The target was an S-adenosyl methyltransferase from Nocardia.

Target sequence: MCGMTDDVALDVNQPSKARIYDYFLGGKDNYPSDRAAAAQVEKAFPNIRRAARENRNFMVKATKFLAGERGIRRFLDLGTGIPTAPNLHQVVHEIQPESRIVYVDNDPVVLAHAQAFGSLDGTAEGLVDFLNIDLTDIDRLIESEEFRNLLDEPVAVSCFGILHFFPDPVPYTIVDKIMAAVPSGSYLSITHATPDLNPALAEVGEVYRSNKMDAFPRTHAEISHFFRDLELIEPGVVVSRVWPTPDETPAGEVGNAKTAAELDAEIAFFCGMARKP

Starting minibinder sequence: RNRIRPRAEKLSDDTYRLSVTNIDNPENSVVADIERDPDGDGGFAPAGLEAFRRQLAAVPPEVLPSQPSEIRGALIHIAAQVGLPLIRLADLD

The two are predicted to dock like this:
């Protein structure tokens, strides 16, 4: 049953975006080379681990909103990453057990983990598919049977912490083509790194690039442009702690309370969700 | 230079040849023939897999990558090639 991975060369000295993210989440699937690159990121942005957890928190919040309140039963997750519980399909199936989910990632590390762990716990039932497709060749995804099988209902498309790894105009092409292909009533959800909340993110981008990994944090305006033809869900393109409504933040613990700007700088990404009219 | 090729070759319905080879110096390799778990949990027999892991860990780092996470990564790629789960992977050191 060997497939596309049977002749893979593994360069353990080249850091990987997926393994660095795994490290920030406290996982075991990262090498010394990834940890060295991660240390450079941490020096530039000490709160990166908090930001990684907040990205996961947004995935959970957005997914629950879409599956529950909006009744979405078709999900497309772009740039899925190394499987880490809770996975998006687990969150969805707790609410909508018959939903179909398609994961897309072409990182060999991610593919190997998905195949090796049997992380396809819905695969015997045909509800979860994993596609090894390069998003820069987005037409391969759009033409795939698995994608076409989602189109009988509105689709929730998610791009969580992935679009900033592509240079302009590539991430806009990806989003525009996918959103053109999905039905009216479909949703787009994004999280995206930004120097607007914390200027250190510009240096983080340079650290990734110096380690041969494309990374391009974007401004609020550039991130908002992804949604330009869609109906933004209130409160729009914002920091995750206020989406969809402000968290019940302790309004200053006794002692050293943080301002909104300080909290936002620790998160350093914007999120947004929009509906295709 | 630590580029490696983790590989699995099916020898029979119940036996696989696992290898990790240094691409830049191919005589630097670890090879073992491992049986499937006879209890039908999927995956490789635990004793054989642990023995292979220990062989990899014992190799000097200039010969092959030998850190625990690097070995775990190699085993994940091996399992992926043959479609067998690594049921106890979380328990590997």
């Amino acid at each position: 049953m060997c497939g596309m991975t049977d002749d893979v060369a593994l360069d353990v000295n080249q850091p990987s975006k997926a393994r660095i993210y795994d490290y920030f989440l406290g996982g075991k699937d990262n090498y010394p080379s990834d940890r060295a690159a991660a240390a450079q990121v941490e020096k530039a942005f000490p709160n990166i681990r908090r930001a990684a957890r907040e990205n996961r928190n947004f995935m959970v919040k957005a997914t629950k909103f879409l599956a529950g309140e909006r009744g979405i039963r078709r999900f497309l997750d772009l740039g899925t990453g190394i499987p880490t519980a809770p996975n998006l399909h687990q969150v969805v199936h707790e609410i909508q057990p018959e939903s179909r989910i398609v994961y897309v990632d072409n990182d060999p590390v991610v593919l190997a983990h998905a195949q090796a762990f049997g992380s396809l716990d819905g695969t015997a039932e045909g509800l979860v598919d994993f596609l090894n497709i390069d998003l820069t060749d987005i037409d391969r995804l759009i033409e795939s049977e698995e994608f076409r099988n989602l189109l009988d209902e509105p689709v929730a498309v998610s791009c969580f912490g992935i679009l900033h790894f592509f240079p302009d105009p590539v991430p806009y092409t990806i989003v525009d083509k996918i959103m053109a292909a999905v039905p009216s009533g479909s949703y787009l959800s994004i999280t995206h790194a930004t120097p607007d909340l914390n200027p250190a993110l510009a240096e983080v981008g340079e650290v990734y690039r110096s380690n041969k990994m494309d990374a391009f944090p974007r401004t609020h305006a550039e991130i908002s442009h992804f949604f330009r033809d869609l109906e933004l869900i209130e409160p729009g393109v914002v920091v995750s702690r206020v989406w969809p409504t402000p968290d019940e933040t302790p309004a200053g613990e006794v002692g050293n309370a943080k301002t909104a700007a300080e909290l936002d700088a620790e998160i350093a990404f914007f999120c947004g969700m929009a509906r295709k009219p | 230079r630590n580029r490696i090729r983790p590989r699995a070759e099916k020898l029979s319905d119940d036996t696989y040849r696992l290898s990790v080879t240094n691409i830049d110096n191919p005589e630097n390799s670890v090879v073992a023939d491992i049986e499937r778990d006879p209890d039908g949990d999927g995956g490789f027999a635990p004793a054989g897999l642990e023995a292979f892991r220990r062989q990899l860990a014992a190799v000097p780092p200039e010969v092959l990558p030998s850190q625990p996470s690097e070995i775990r990564g190699a085993l994940i790629h091996i399992a992926a090639q043959v479609g067998l789960p690594l049921i106890r992977l979380a328990d590997l050191d």

All structures and outcomes described here were computed, and none was confirmed by experiment.

The first trial combined R72Y and A80V and was strongly disfavored by the calculation. In the binder's second helix, Arg72 had formed a salt bridge with target Asp29 and lain against Lys28, while Ala80 had rested on the target helix at Ala112 and Gln115. Tyrosine lacks the charge for that bridge, and valine is bulkier and less suited to a helix than alanine. Either could have been responsible, but the variant could not be placed reliably on the target.

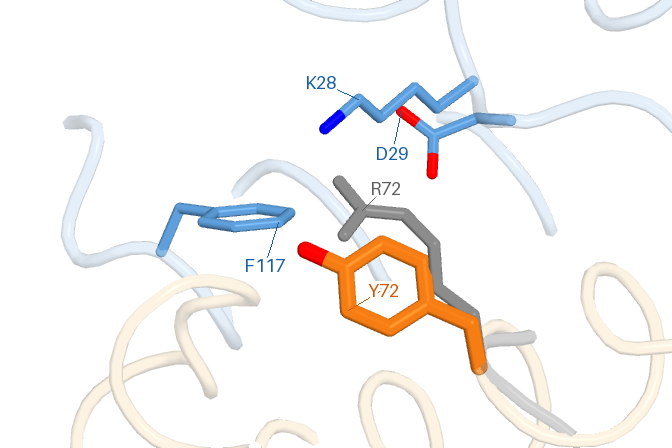
R72Y overlaid on the parent pose near target Lys28, Asp29 and Phe117, with the old side chain gray, the new one orange and target residues blue. Dashes in these pictures mark polar contacts in a single prediction; a bond that most other predictions lack is treated as absent in the text.

The second trial, R72K with L86P, ranked far worse than the parent sequence and gave no dependable binding geometry. Lysine kept the positive charge but may have reached target Asp29 less well. Leu86, in the binder's third helix, had shared a backbone hydrogen bond with target Ala116, an arrangement that proline, with its rigid ring and missing amide hydrogen, could have disturbed.

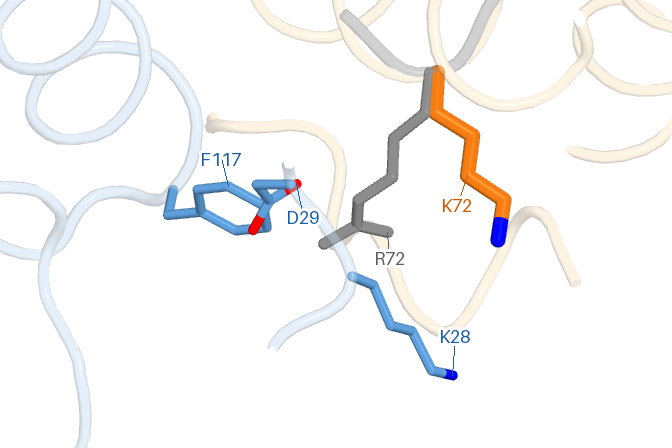
R72K on the parent pose, with target Lys28, Asp29 and Phe117.

E70D, Q81E and L92A, tried together next, underperformed badly in silico. In the binder's second helix, Glu70 had nestled against target Val12, Tyr31 and Pro32, and Gln81 against Thr5 and Asp6; binder Leu92 had no lasting partner. The new contacts were uncertain, but aspartate may have been too short at position 70, and Glu81 may have been repelled by the target's Asp6.

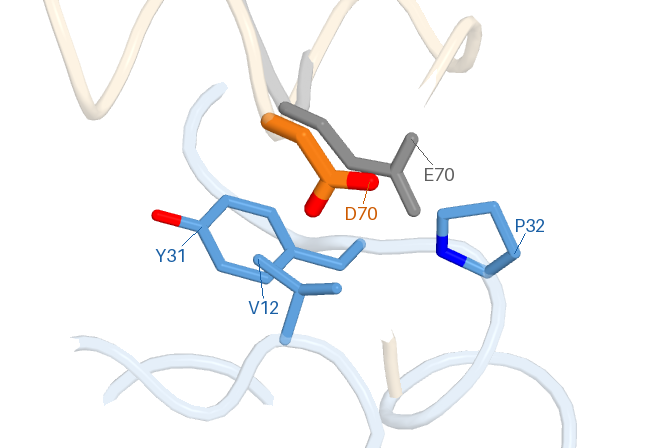
E70D on the parent pose, beside target Val12, Tyr31 and Pro32.

In the fourth trial, P6M and R72H were predicted to diminish binding sharply. Pro6, in the binder's first strand, had only grazed target Val8 and Leu10. Histidine is shorter than arginine and mostly uncharged, so it probably could not sustain the bridge to target Asp29. With no credible complex to inspect, an effect of methionine on the strand could not be excluded.

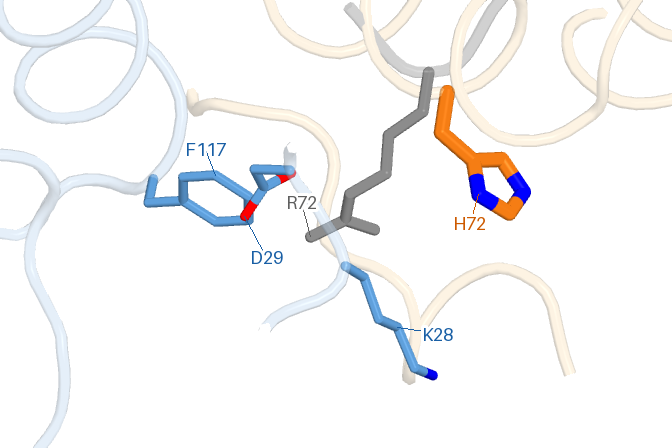
R72H overlaid on the parent pose, near target Lys28, Asp29 and Phe117.

The fifth trial paired I76F with A90L and was computed to be highly unfavorable. Binder Ile76 had fitted against Ala112, His113 and Phe117 on the target helix, whereas binder Ala90 had scarcely reached target Lys28. A rigid aromatic ring may have been too large for the space between the helices, although the variant's placement was too doubtful to show this.

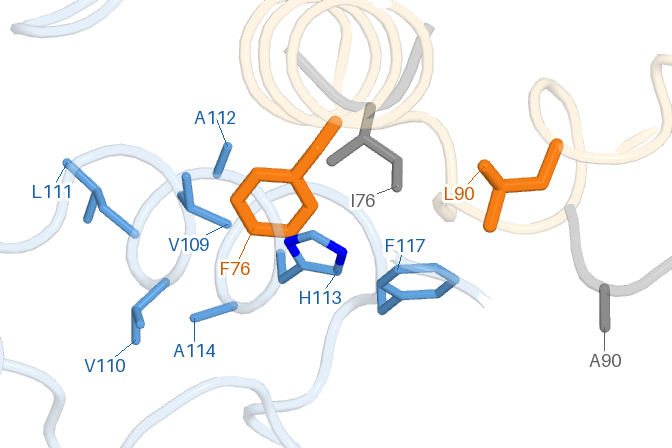
I76F and A90L on the parent pose, with target Val109 through Ala114 and Phe117.

The sixth trial introduced N2L, Q67D and A90L and was favored by the calculation. Binder Leu2 preserved the backbone hydrogen bond to target Val12. Asp67, in a binder loop, stayed against target Pro32 and added a salt bridge to Arg35, which neutral glutamine could not form. Leu90, in the third helix, made a hydrophobic contact with target Phe117, and the unchanged binder Ser69 settled against target Tyr31. The added charge pairing and packing plausibly both helped, though no change was isolated. The result also suggested that I76F had been the liability in the fifth trial. All three changes were carried into the new parent sequence.

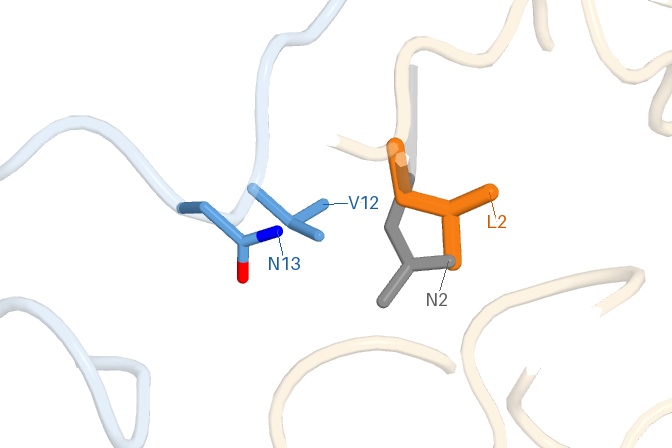
N2L beside target Val12 and Asn13.

Against this parent sequence, I4M with A80G ranked far worse. Ile4, in the binder's first strand, had hydrogen-bonded through its backbone to target Leu10 while its side chain met Leu10 and Val12. Flexible methionine may have supported that strand less well. Glycine, meanwhile, removed the methyl group facing target Ala112 and Gln115 and could have loosened the binder's helix. No trustworthy arrangement emerged to separate these possibilities.

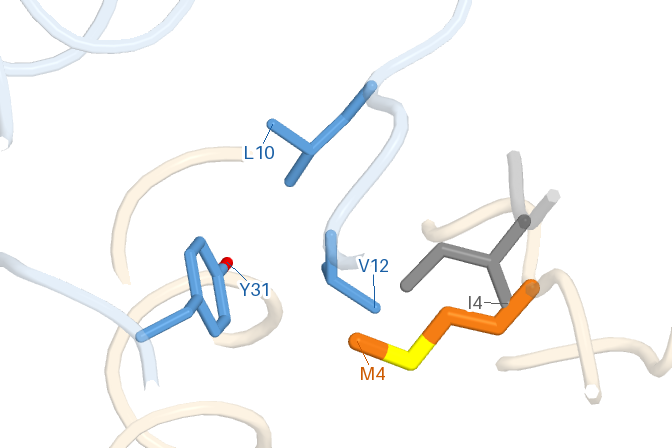
I4M with target Leu10, Val12 and Tyr31.

The eighth trial, R72K with H77K, was heavily disfavored by the calculation, and the binder's position was left unresolved. His77, in the second helix, had lain among target Leu10, Pro108 and Ala112, a nonpolar setting likely to suit lysine poorly. Binder Arg72 had bridged to target Asp29 while close to the positive Lys28. Lysine there retained the potential repulsion but gave up arginine's broad hydrogen-bonding group.

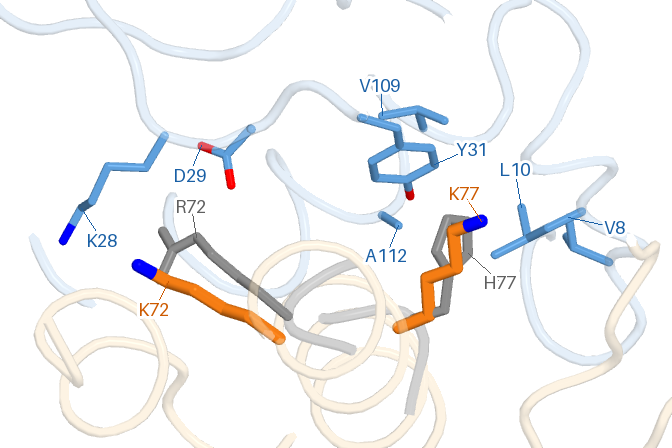
H77K and R72K on the parent pose, with target Val8, Leu10, Lys28, Asp29, Tyr31, Val109 and Ala112.

When L2R and H77K were combined in the ninth trial, predicted binding diminished greatly. Binder Leu2 had engaged target Val12 through the backbone, which arginine could in principle also do, although the new contacts could not be established. The recurrence of H77K was consistent with a cost for putting charge beside target Leu10 and Pro108, but each time another change had accompanied it.

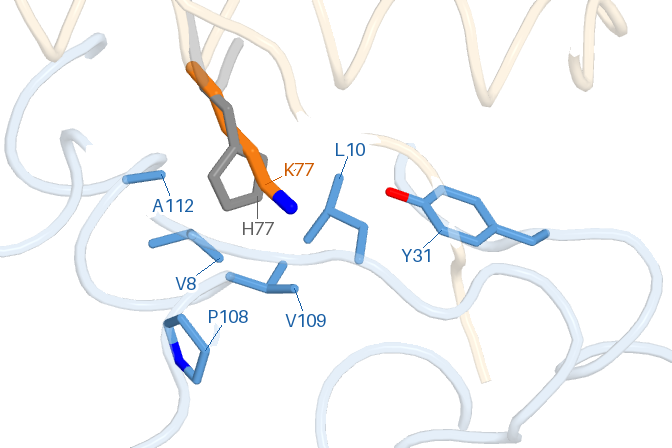
H77K on the parent pose, among target Val8, Leu10, Tyr31, Pro108, Val109 and Ala112.

In the tenth trial, V59S with I87Y outperformed the parent sequence in silico. Binder loop position 59 had no persistent contact with the target before or after. In the third helix, Ile87 had touched target Leu120, whereas Tyr87 found no steady partner. Elsewhere, binder Pro65 lost its contact with target Val12, and binder Arg72 no longer lay against target Lys28. Separating those like charges may have helped, but the contacts did not clearly explain the gain. Both changes were retained in the parent sequence.

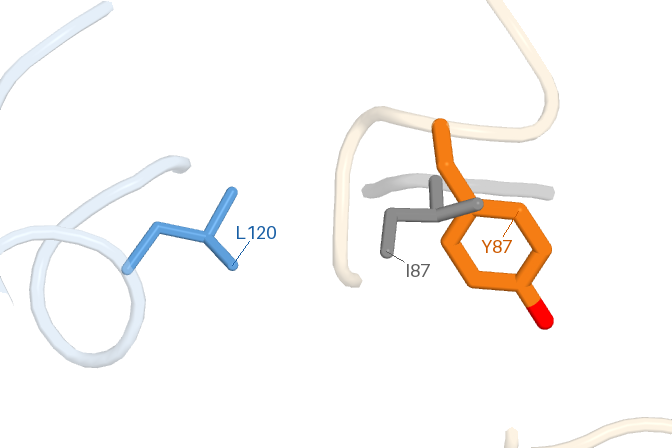
I87Y with target Leu120.

S69Y and L84F, in the eleventh trial, were computed to be unfavorable. Ser69, in the binder's second helix, had hydrogen-bonded to the backbone of target Asn30 and leaned on Tyr31. Tyrosine merely brushed those residues, along with Lys28 and Arg35, suggesting that its hydroxyl lay too far out to replace serine's. Binder Phe84 lost the faint contact that leucine had made with target Ala116, and binder Arg72 returned to lie against target Lys28.

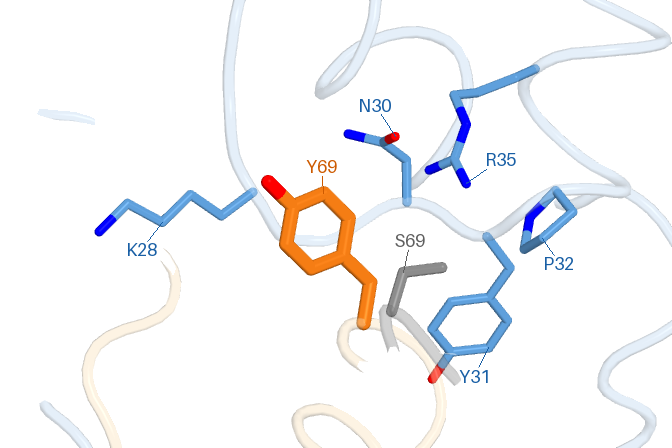
S69Y near target Lys28, Asn30, Tyr31, Pro32 and Arg35.

The twelfth trial comprised I4L, E70D and I76L and ranked far worse, with no well-defined complex. Binder Ile4 had contacted target Leu10 and Val12, Glu70 had met target Val12, Tyr31 and Pro32, and Ile76 had faced target Ala112 and His113. Each replacement preserved chemical class while altering branching or length, so side-chain shape appeared to matter at one or more of these positions.

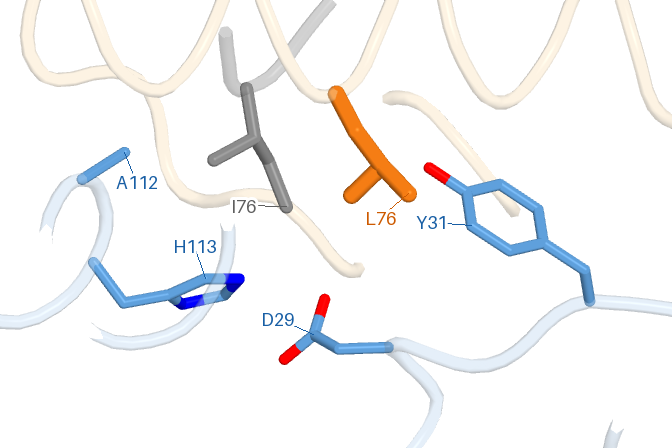
I76L with target Asp29, Tyr31, Ala112 and His113.

L2V and R7E followed, and the calculation strongly disfavored them. In the parent sequence, Leu2 rested on target Val12 as well as bonding to its backbone, and binder Arg7 formed a salt bridge with target Asp7. Glutamate would be expected to turn that attraction into repulsion, while valine offered less reach toward Val12. Both explanations remained inferences, since the variant's docking was uncertain.

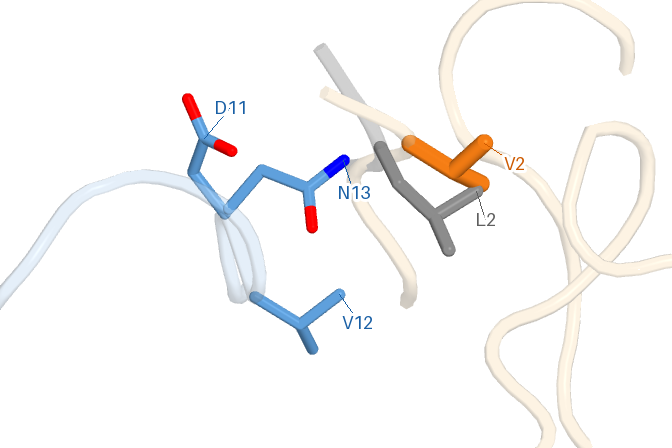
L2V on the parent pose, beside target Asp11, Val12 and Asn13.

The fourteenth trial, R5K with Q81R and L84I, underperformed by a wide margin in silico and yielded no reliable placement. Binder Arg5 had lain against target Asp7. Binder Gln81 had only skimmed target Thr5 and Asp7, as binder Leu84 had target Ala116. These modest contacts did not account for so large a loss, and extra positive charge near an acidic stretch of the target was evidently no guarantee of improvement.

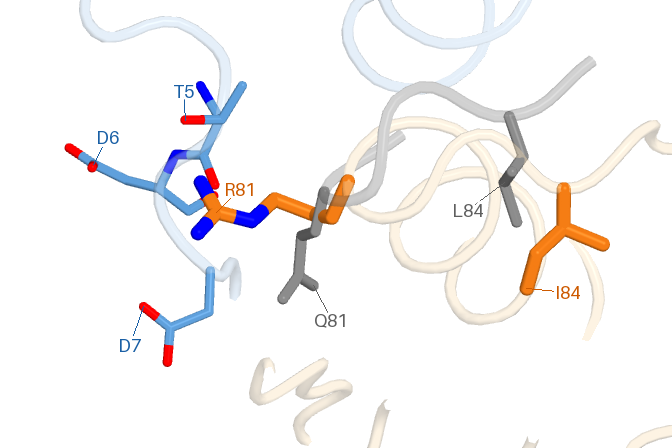
Q81R and L84I on the parent pose, with target Thr5, Asp6 and Asp7.

R1E, I4Y and R5M made up the fifteenth trial and were predicted to diminish binding severely. Binder Arg1 had formed a salt bridge with target Asp11, Ile4 had paired with target Leu10, and Arg5 had adjoined target Asp7. Although the new interface could not be defined, reversing one charge and removing another probably made a poor match for this acidic segment. Tyrosine, like methionine and leucine earlier, also lacked isoleucine's branching next to the backbone.

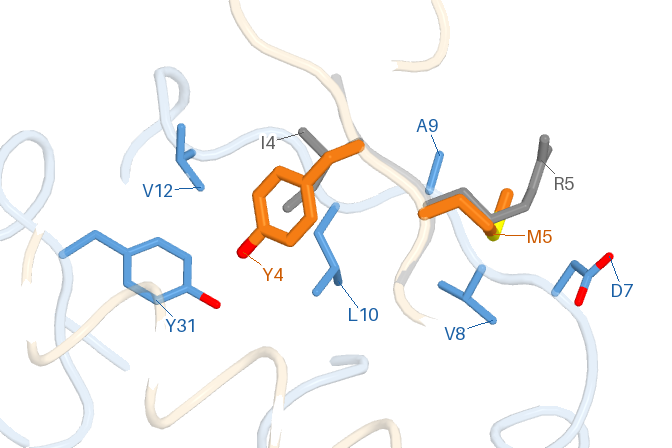
I4Y and R5M with target Asp7 through Leu10, Val12 and Tyr31.

The sixteenth trial combined R3G with E70R and was computed to be very unfavorable, leaving the binding mode in doubt. Glycine removed the side chain that had lain against target Asp11 and may have made the binder's N-terminal loop more mobile. Arginine put a longer, oppositely charged residue where binder Glu70 had met target Val12, Tyr31 and Pro32. Together with the E70D variants, this hinted that glutamate's length and charge both suited the site.

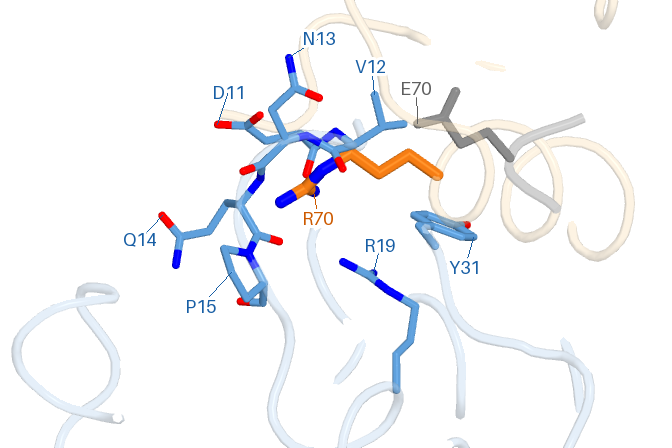
E70R on the parent pose, near target Asp11 through Pro15, Arg19 and Tyr31.

The best design overall came from the tenth trial and carried N2L, V59S, Q67D, I87Y and A90L. It ranked far better than the starting design, and its interface was predicted with confidence.

Final sequence: RLRIRPRAEKLSDDTYRLSVTNIDNPENSVVADIERDPDGDGGFAPAGLEAFRRQLAASPPEVLPSDPSEIRGALIHIAAQVGLPLYRLLDLD

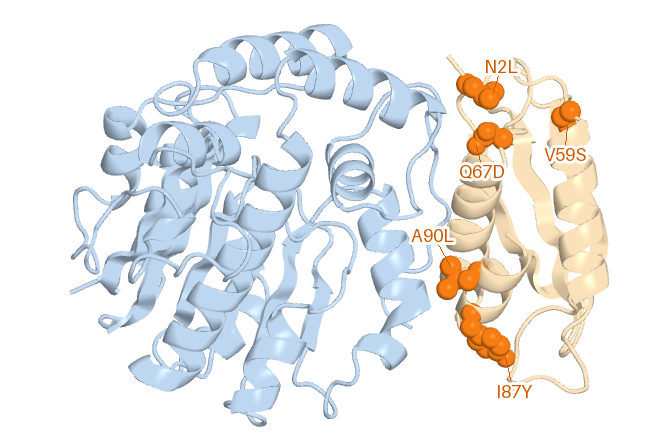
The final complex, with the target pale blue, the binder pale orange and side chains that differ from the start as orange spheres.

Taken together, the predictions favored a binder that engaged the target's N-terminal segment, its Asp29 to Arg35 region and the helix bearing Ala112 and Phe117. Binder Leu2 and Ile4 supplied backbone hydrogen bonds and nonpolar packing at target Val12 and Leu10, while arginines at positions 1, 3, 5 and 7 faced target Asp11 and Asp7. In the second region, the preferred binder residues were an acid at 67 for target Arg35, a small hydroxyl at 69 for the Asn30 backbone, glutamate at 70 against Tyr31 and Pro32, and arginine at 72 for Asp29. The target helix was met by binder Ile76, His77 and the small Ala80, with Leu86 and Leu90 providing hydrophobic surface toward target Phe117.

The predictions disfavored variants that reversed the N-terminal charges, replaced Ile4, Glu70 or Arg72 even conservatively, put lysine at 77 or proline at 86, or altered size or shape at 69, 76 or 80. Because every trial combined several changes, these preferences for individual binder positions remained inferences.